# A 76-residue minibinder against the *Streptomyces* DUF6197 family protein

Target, a DUF6197 family protein from *Streptomyces*: MTTVTAFRTFTEADTAAAVQIAVAEARFWQGPSGELATGEQVARHLDATLTVLSGRGWARVHGDPDPEPPVVDEAMSTKGLLLCLLRWVRDMARDSGPLTLMIAMMRAQDAAGDSDTSSVGGRVMDALLRARTGALYVSHTAWAEKQGRTFDEVRDVLETAAAFARTHGPATTAGA

Starting minibinder: DDEVLRLFRLLHRLLRLFGDDFIIRIRRGDDTYYFFFRAGDDPDDDRNRFVRLNRRGVYAYDNRSRRFYYVYPYYR

Computed backbone of the complex, before any changes:
């Protein structure tokens, strides 16, 4: 039997301080659409983000692919040249490797969430990071890109944020 | 932003030939643009994701309003 040891860096005091940040902001759970995101919706987006990162792998920063440029011969047909160039663009743009936190948050929308839950989910992570560090302003995206960042730290933030959203987020989408 | 969006849509239609998923990143001045799509997606599908990143923050494109809107800050 393999036991997974949870990596955790947030204390109960950190969570309590993050709650105070969330309640102090009148629109904390409101996405750019103007709709409130529920805690469960936000948590599902964050869980989907972690699933994406776990399946694809995590990259601290987005890599610049450098595929071999095509060998072009003037004797090639126009169709042949176009396909050659398109294959090179494909290789530069193919989404097949590990992802940054920001990209995974966006990719996760294929399975769960939308722009509202992405915005609120990022805000939850920012609030938790602000609470833990004492910093006035923190960006989870920039935080995840800092030299020395590990996936355990990113997973910890995502898991803590999902639990926070379930516990403290709105129970239903506020309608009119 | 319209010019970048037209380029992404063109690239989407062309790259569908390969059946892969794509993330296209374009740097333009202080802005970095990301376009995310899966091979099966329609170029006009609301599931396409366009993101603009700059020193002010992360902005996502809303297909209904045809505008980028602020999502969260990006402090570096």
């Amino acid at each position: 039997m393999t036991t997974v040891t949870a990596f955790r860096t947030f204390t109960e005091a950190d969570t309590a301080a993050a709650v105070q940040i969330a309640v102090a902001e009148a629109r904390f759970w409101q996405g750019p659409s103007g709709e409130l995101a529920t805690g469960e919706q936000v948590a599902r987006h964050l869980d989907a983000t972690l699933t994406v990162l776990s399946g694809r792998g995590w990259a601290r920063v987005h890599g610049d692919p450098d595929p071999e440029p095509p060998v072009v011969d003037e004797a090639m047909s126009t169709k042949g040249l176009l396909l050659c160039l398109l294959r090179w663009v494909r290789d530069m743009a193919r989404d097949s490797g590990p992802l940054t936190l920001m990209i995974a948050m966006m990719r996760a929308q294929d399975a769960a969430g939308d722009s509202d839950t992405s915005s609120v989910g990022g805000r939850v992570m920012d609030a938790l990071l602000r609470a833990r560090t004492g910093a006035l302003y923190v960006s989870h995206t920039a935080w995840a890109e800092k030299q020395g960042r590990t996936f355990d730290e990113v997973r910890d933030v995502l898991e803590t944020a999902a639990a926070f959203a379930r516990t403290h987020g709105p129970a239903t989408t506020a309608g009119a | 932003d319209d010019e970048v969006l037209r380029l992404f849509r063109l690239l989407h239609r062309l790259l569908r030939l390969f059946g892969d998923d794509f993330i296209i990143r374009i740097r333009r001045g202080d802005d970095t643009y990301y376009f995310f799509f899966r091979a099966g997606d329609d170029p006009d599908d609301d599931r396409n994701r366009f993101v603009r990143l700059n020193r002010r923050g992360v902005y996502a494109y809303d297909n209904r309003s045809r505008r980028f809107y602020y999502v969260y800050p990006y402090y570096r």

Structures and binding outcomes alike in this document are computational predictions; none was measured in an assay.

## 1. F36L

The F36L mutant replaced a phenylalanine in strand 2 of the binder with leucine. Its predicted binding strength was lower than that of the baseline, here the starting design. Phe36 had packed against Ile103 and Met106 of the target, a greasy pairing that suits an aromatic ring. The modelled position of Leu36 was too uncertain to read contacts from. A plausible reason is that leucine, smaller and without a ring, filled the space beside these two residues less well, but the contacts could not confirm it. The baseline kept Phe36.

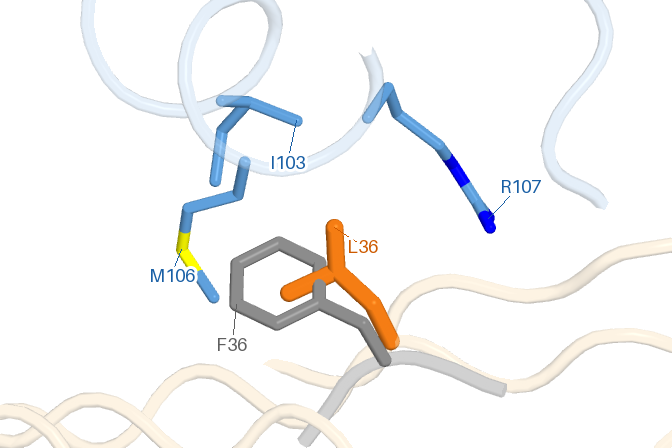
Close-up of F36L with Ile103, Met106 and Arg107 of the target; the old side chain is gray, the new one orange and the target's residues blue. In every panel, a dashed line is a polar contact in that particular model; the text counts only contacts that most of the models share.

## 2. V71Q

The V71Q mutant placed glutamine at position 71 in strand 5 of the binder. The predicted binding call against the target was a gain, and a large one. Val71 had lain against the target's Ser119, and its backbone had hydrogen-bonded to the same residue. Gln71 kept both contacts and added a side-chain hydrogen bond to the target's Ser115. The likely reason is polarity: valine has nothing to offer a serine hydroxyl, whereas the glutamine amide can hydrogen-bond with it. V71Q was carried forward, and the baseline now had Gln71.

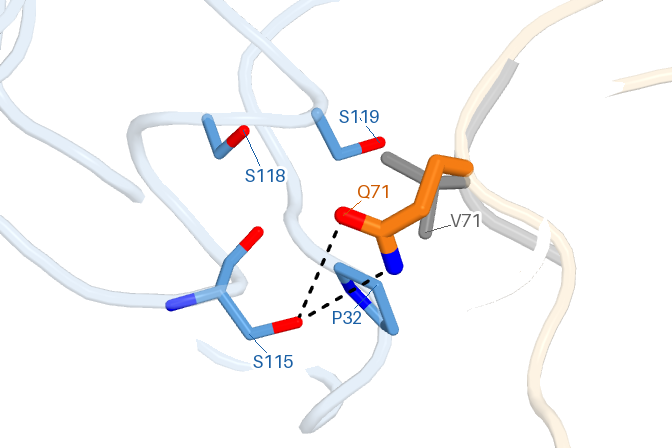
Close-up of V71Q with Pro32, Ser115, Ser118 and Ser119 of the target.

## 3. Y75D

The Y75D mutant exchanged a tyrosine for aspartate in the loop at the binder's C-terminal end. With this change the binder became, by prediction, a much weaker binder than the baseline. Tyr75 had packed against Tyr137, Val138 and Ser139 of the target, and its backbone had hydrogen-bonded to Ser139. Asp75 made only slight contact with Tyr137, Ser139 and Ala142, and the backbone bond was absent. A small, charged side chain probably could not replace the broad aromatic surface that had covered this part of the target. Tyr75 stayed in the baseline.

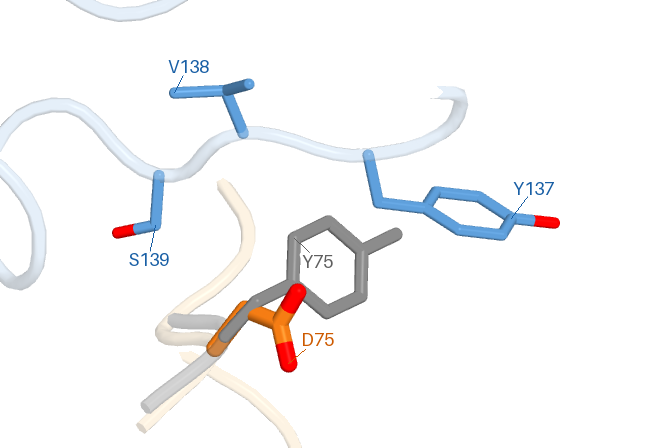
Close-up of Y75D with Tyr137, Val138 and Ser139 of the target.

## 4. L15Q and Y75H

This mutant joined two changes: L15Q in helix 1 of the binder and Y75H in its C-terminal loop. Together they were predicted to make the binder bind the target much worse than the baseline did. Leu15 had packed against Val89 and Arg90 of the target, while Gln15 held no lasting contact. Tyr75 had covered Tyr137, Val138 and Ser139 and bonded to Ser139 through its backbone; His75 only grazed Ser139 and Ala142. The binder's Phe18 also lost its packing against the target's Arg87.

Both sites gave up contact, so the loss cannot be assigned to either change. One inference is that the polar glutamine and the smaller histidine ring each covered less of the target's surface. Neither change was kept.

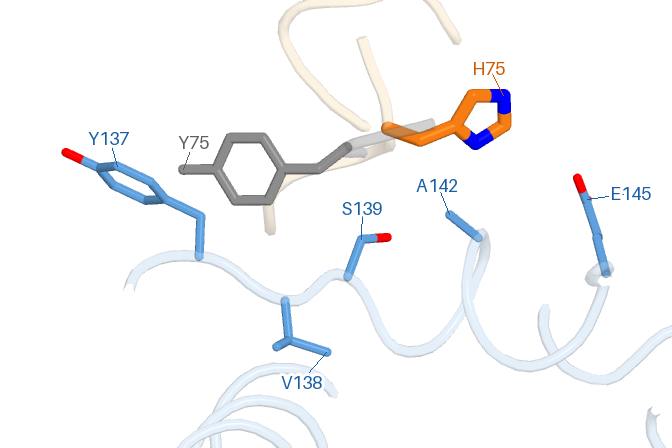
Close-up of Y75H with Tyr137, Val138, Ser139, Ala142 and Glu145 of the target.

## 5. F36L

This mutant made the F36L change again, now in the baseline that carried Gln71. Applied to this binder, it was predicted to be strongly detrimental to binding the target. Phe36 had packed against Ile103, Met106 and Arg107 of the target. Leu36, this time placed clearly enough to read, stayed against Ile103 and Arg107 but lost Met106. The smaller side chain probably left part of the target's hydrophobic surface uncovered. The baseline again kept Phe36.

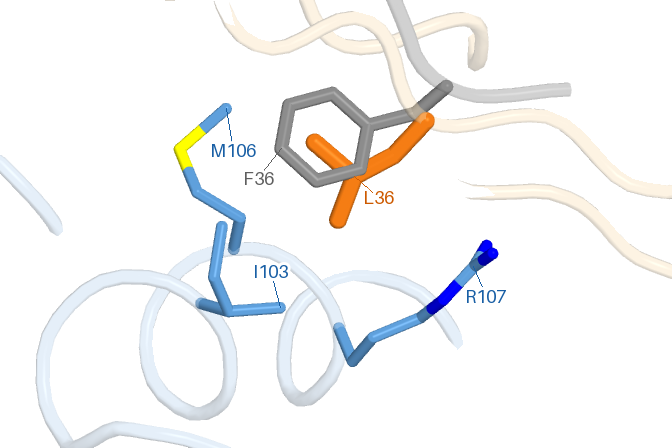
Close-up of F36L, in the Gln71 baseline, with Ile103, Met106 and Arg107 of the target.

## 6. R25W

The R25W mutant put tryptophan in place of an arginine in strand 1 of the binder. Predicted binding to the target was, tentatively, much reduced. Arg25 had packed against the target's His62 and formed a salt bridge with its Asp64. Trp25 packed against His62, Asp64 and Pro65, so it touched more residues but no longer formed the salt bridge. The binder's Tyr34 also lost its packing against the target's Ile103. The likely reason is charge: a neutral tryptophan can lie beside an aspartate but cannot balance its negative charge. Arg25 remained in the baseline.

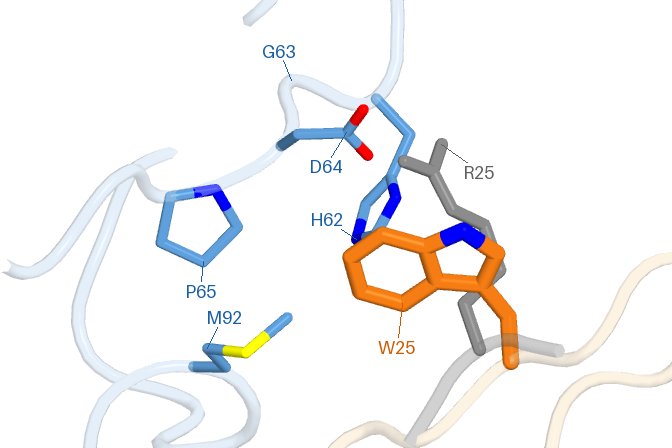
Close-up of R25W with His62, Gly63, Asp64, Pro65 and Met92 of the target.

## 7. Y74A

The Y74A mutant cut a tyrosine in the binder's C-terminal loop back to alanine. Its predicted binding strength was lower than that of the baseline. Tyr74 had packed against Thr141, Ala142 and Glu145 of the target and hydrogen-bonded to Glu145. Ala74 made only faint contact with Ser139, Thr141 and Ala142, and the bond to Glu145 was gone. The backbone hydrogen bond from the binder's Gln71 to the target's Ser119 disappeared as well. Alanine has neither a ring nor a hydroxyl, which probably accounts for the contacts lost at this site. Tyr74 was retained.

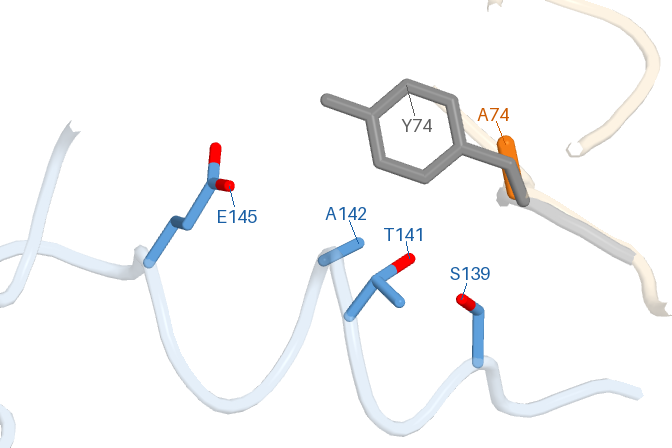
Close-up of Y74A with Ser139, Thr141, Ala142 and Glu145 of the target.

## 8. V51T

The V51T mutant substituted threonine for a valine in strand 3 of the binder. The predicted binding call against the target was a loss, and a large one. Val51 had packed against the target's Met106, one hydrophobic side chain against another. Thr51 could not be placed reliably, so its new contacts are unknown. Threonine is close to valine in size but carries a hydroxyl, and that added polarity beside Met106 is a possible reason for the result. Val51 stayed.

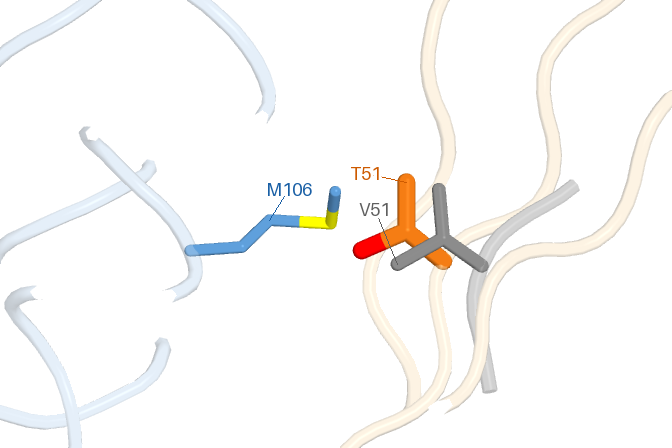
Close-up of V51T with Met106 of the target.

## 9. F36L and F37Y

This mutant changed two neighbors in strand 2 of the binder, F36L and F37Y. With both in place the binder became, by prediction, a tighter binder than the baseline. Phe36 had packed against Ile103, Met106 and Arg107 of the target; Leu36 kept only Met106. Phe37 had made slight contact with Arg107, whereas Tyr37 hydrogen-bonded to Arg107 through its backbone.

Other contacts shifted too. The binder's Ile23 gained packing against the target's His62, while Leu15 lost Val89 and Arg90, and Asp20 lost Arg94. The contacts therefore do not plainly explain the gain. F36L alone had been predicted to weaken binding, so F37Y, or the pairing itself, probably offset that cost; F37Y was not tried alone. Both changes were carried forward, giving a baseline with Leu36, Tyr37 and Gln71.

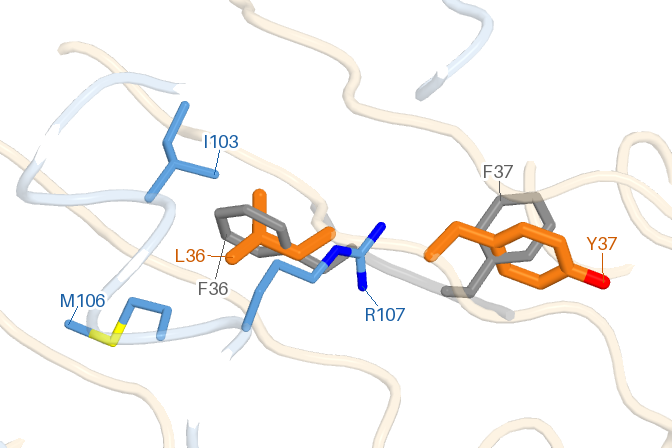
Close-up of F36L and F37Y with Ile103, Met106 and Arg107 of the target.

## 10. Y37R

The Y37R mutant replaced the new tyrosine in strand 2 of the binder with arginine. The change was predicted to make the binder bind the target worse than the baseline did. The backbone hydrogen bond from position 37 to the target's Arg107 was present before and after.

Elsewhere the binder's Leu15, Asp20 and Leu36 gained packing against the target's Val89, Arg94 and Arg107, respectively. Against that, Ile23 lost Ile103, Arg38 lost its packing against Arg107, and Arg49 lost a salt bridge with Asp110. A second positive charge in the neighborhood of the target's Arg107 may have been unfavorable, although no direct clash of charges was modelled. Tyr37 was kept.

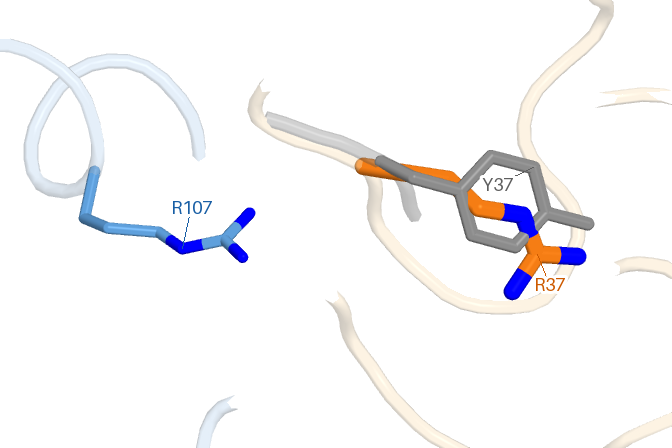
Close-up of Y37R with Arg107 of the target.

## 11. F22S

The F22S mutant exchanged a phenylalanine in strand 1 of the binder for serine. Applied to this binder, the change was predicted to be beneficial for binding the target. Phe22 had packed against Arg90, Ala93 and Arg94 of the target, and its backbone had hydrogen-bonded to Arg107. Ser22 kept the backbone bond and its contact with Ala93 but gave up both of the other arginines.

In exchange, Leu11, Leu14 and Leu15 of the binder's helix 1 all gained packing against the target's Val89. Backbone bonds from the binder's Asp21 and Ile23 to the target's Asp95 and Ala93 were lost. The smaller serine may have left room for the helix to settle closer to Val89. F22S was carried forward, adding Ser22 to the baseline.

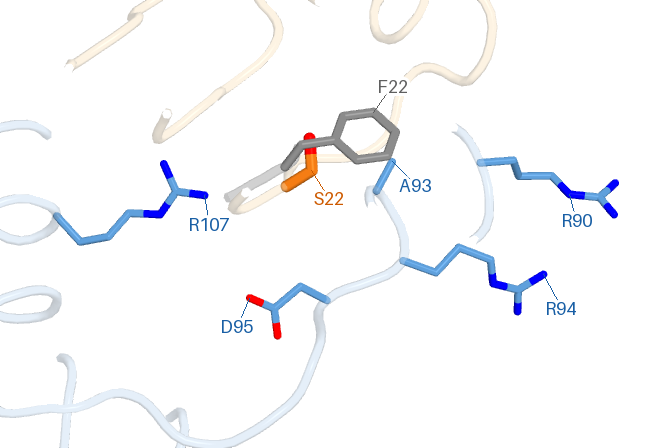
Close-up of F22S with Arg90, Ala93, Arg94, Asp95 and Arg107 of the target.

## 12. V58K

The V58K mutant introduced lysine for a valine in strand 4 of the binder. Predicted binding to the target was, tentatively, much reduced. Val58 had packed against the target's Met102, and Lys58 still did.

Around it, the binder's Gln71 and Tyr72 gained side-chain hydrogen bonds to the target's Ser119 and His140. However, Leu14 lost Val89, Arg49 lost its hydrogen bonds to Gln109 and to the backbone of Met106, and the binder's Asp21 came close to the target's Asp95, which has the same charge. A likely reason is that a charged lysine is poorly matched to the hydrophobic Met102. Val58 stayed in the baseline.

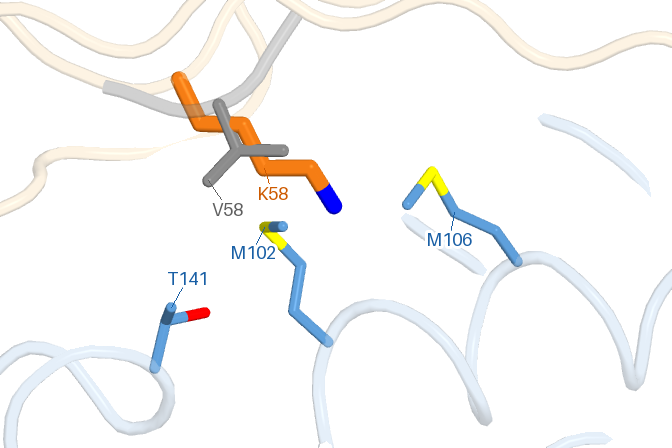
Close-up of V58K with Met102, Met106 and Thr141 of the target.

## 13. L53R and Y74R

This mutant combined L53R in strand 3 of the binder with Y74R in its C-terminal loop. Its predicted binding strength was far lower than that of the baseline. Leu53 had only brushed the target's Met102, while Arg53 packed against it, hydrogen-bonded to Thr141 and formed a salt bridge with Glu145. Tyr74, which had packed against Thr141, Ala142 and Glu145 and bonded to Glu145, gave way to an arginine with no lasting contact.

The binder's Leu14 and Leu15 also lost Val89, and Arg27 lost its salt bridge with Asp66. The new contacts of Arg53 evidently did not make up for the rest. Losing the aromatic ring at position 74 may have contributed, as Y74A alone was also predicted to weaken binding, but this pair does not separate the two changes. Neither was kept.

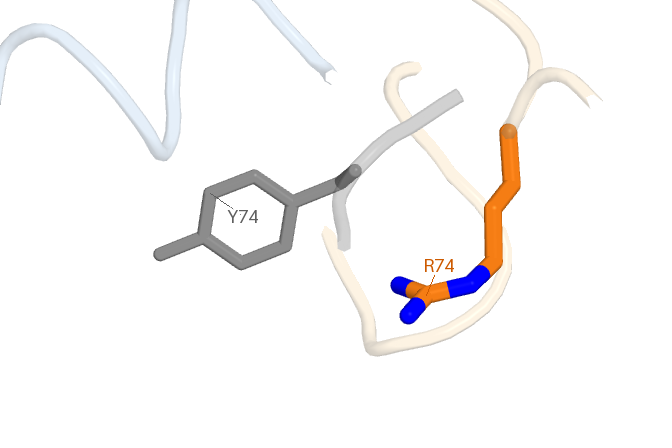
Close-up of Y74R, with the old binder laid onto the new pose; no target residue is close enough to be drawn.

## 14. A39P and S65R

This mutant carried two loop changes in the binder, A39P and S65R. The predicted binding call against the target was a loss. Position 39 made no lasting contact with the target as either alanine or proline. Ser65 had made none either, and Arg65 just reached the target's Ser33. Away from both sites, the binder's Ile23 lost its packing against Ile103, and Arg27 lost its salt bridge with Asp66. Direct contacts at the changed positions do not explain the result, and the two changes cannot be separated. The baseline was unchanged.

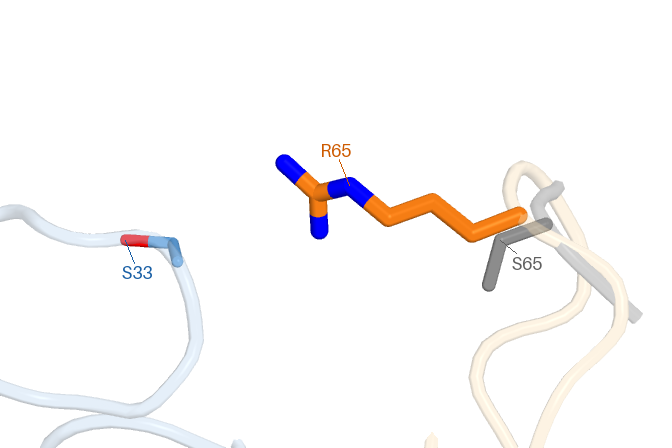
Close-up of S65R with Ser33 of the target.

## 15. L15S and L36R

This mutant paired L15S in helix 1 of the binder with L36R in strand 2. With both in place the binder became, by prediction, a much weaker binder than the baseline. Leu15 had packed against Val89 and Ala93 of the target, and Ser15 held neither. Leu36 had packed against Met106 and Arg107. Arg36 kept both and gained a salt bridge with Asp110, but it also set its positive charge close to that of Arg107.

The binder's Ser22 lost its packing against Ala93 and its backbone bond to Arg107, and Leu14 lost Val89. Lost hydrophobic cover at 15 and like charges at 36 are both plausible causes, and the pair does not divide them. Both leucines stayed.

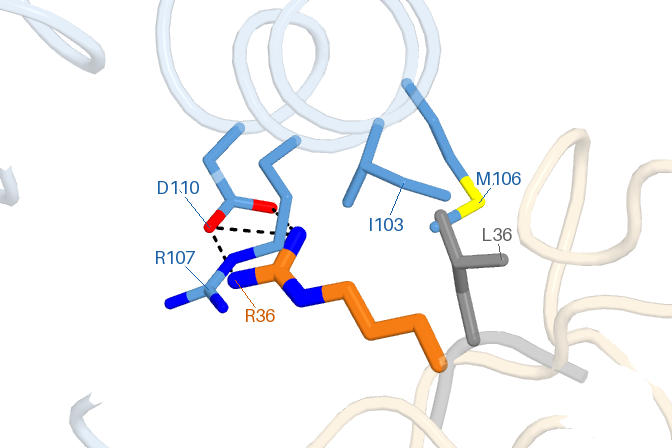
Close-up of L36R with Ile103, Met106, Arg107 and Asp110 of the target.

## 16. L36V and R47L

This mutant combined L36V in strand 2 of the binder with R47L in strand 3. Together they were predicted to make the binder bind the target much worse than the baseline did. Val36 packed against Met106 and Arg107 just as Leu36 had. Arg47 had lain against the target's Asp110, and Leu47 made no lasting contact.

The backbone bonds from the binder's Ser22 and Tyr37 to Arg107 were lost, as was Phe18's packing against Val89. Leucine cannot offer Asp110 an opposite charge, which may have mattered, but the share of each change remains unknown. Neither was carried forward.

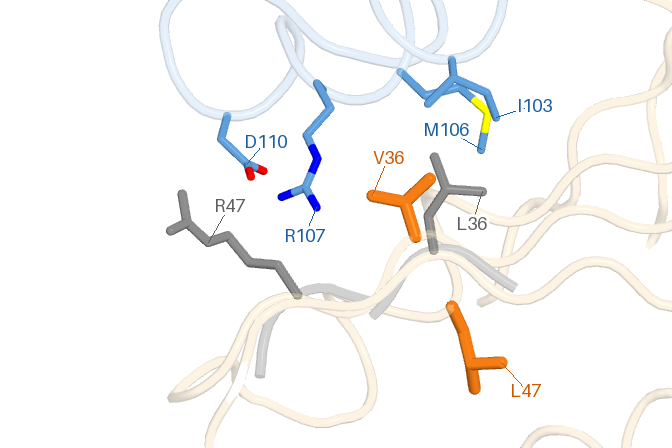
Close-up of L36V and R47L with Ile103, Met106, Arg107 and Asp110 of the target.

## Final design

The best design overall was the baseline left after the F22S mutant. It differs from the start by F22S, F36L, F37Y and V71Q, and its predicted binding was far better than that of the starting design.

Final minibinder: DDEVLRLFRLLHRLLRLFGDDSIIRIRRGDDTYYFLYRAGDDPDDDRNRFVRLNRRGVYAYDNRSRRFYYQYPYYR

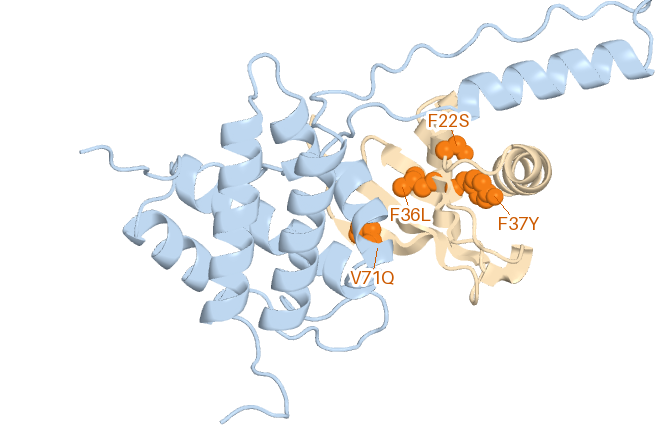
The whole final complex, with the target in pale blue, the binder in pale orange and the side chains that differ from the start as orange spheres.

## What this target wants from a binder

The predictions favor a hydrophobic helix face against the target's Val89 and Ala93, supplied by the binder's Leu11, Leu14, Leu15 and Phe18. Polar replacements at 15 lost both times, though always alongside another change. Next to this face, small Ser22 was favored over phenylalanine.

Around the target's Met102 and Met106, the predictions favor hydrophobic side chains: Val51 over threonine and Val58 over lysine. Position 36 depends on its surroundings. Phenylalanine was favored over leucine beside Phe37, yet leucine was accepted together with Tyr37. Valine and arginine at 36 appeared only in losing pairs. At 37, tyrosine was favored over arginine, close to the target's own Arg107.

Acidic target residues call for positive partners. Arg25 serves the Asp64 and Asp66 region and was favored over tryptophan. Arg47 lies by Asp110, where leucine lost as part of a pair. Arg27 and Arg49 also make charged contacts but were never changed.

At the serine patch, Gln71 was favored over valine, probably for its bond to Ser115. In the C-terminal loop, Tyr74 and Tyr75 should stay aromatic and large: alanine at 74 and aspartate at 75 each lost alone, and arginine at 74 and histidine at 75 lost in pairs.

The predictions advise against trimming those tyrosines, placing polar or charged groups against the methionines, and giving up arginines that face aspartates. They also show that a new contact, even a salt bridge, does not guarantee a predicted gain.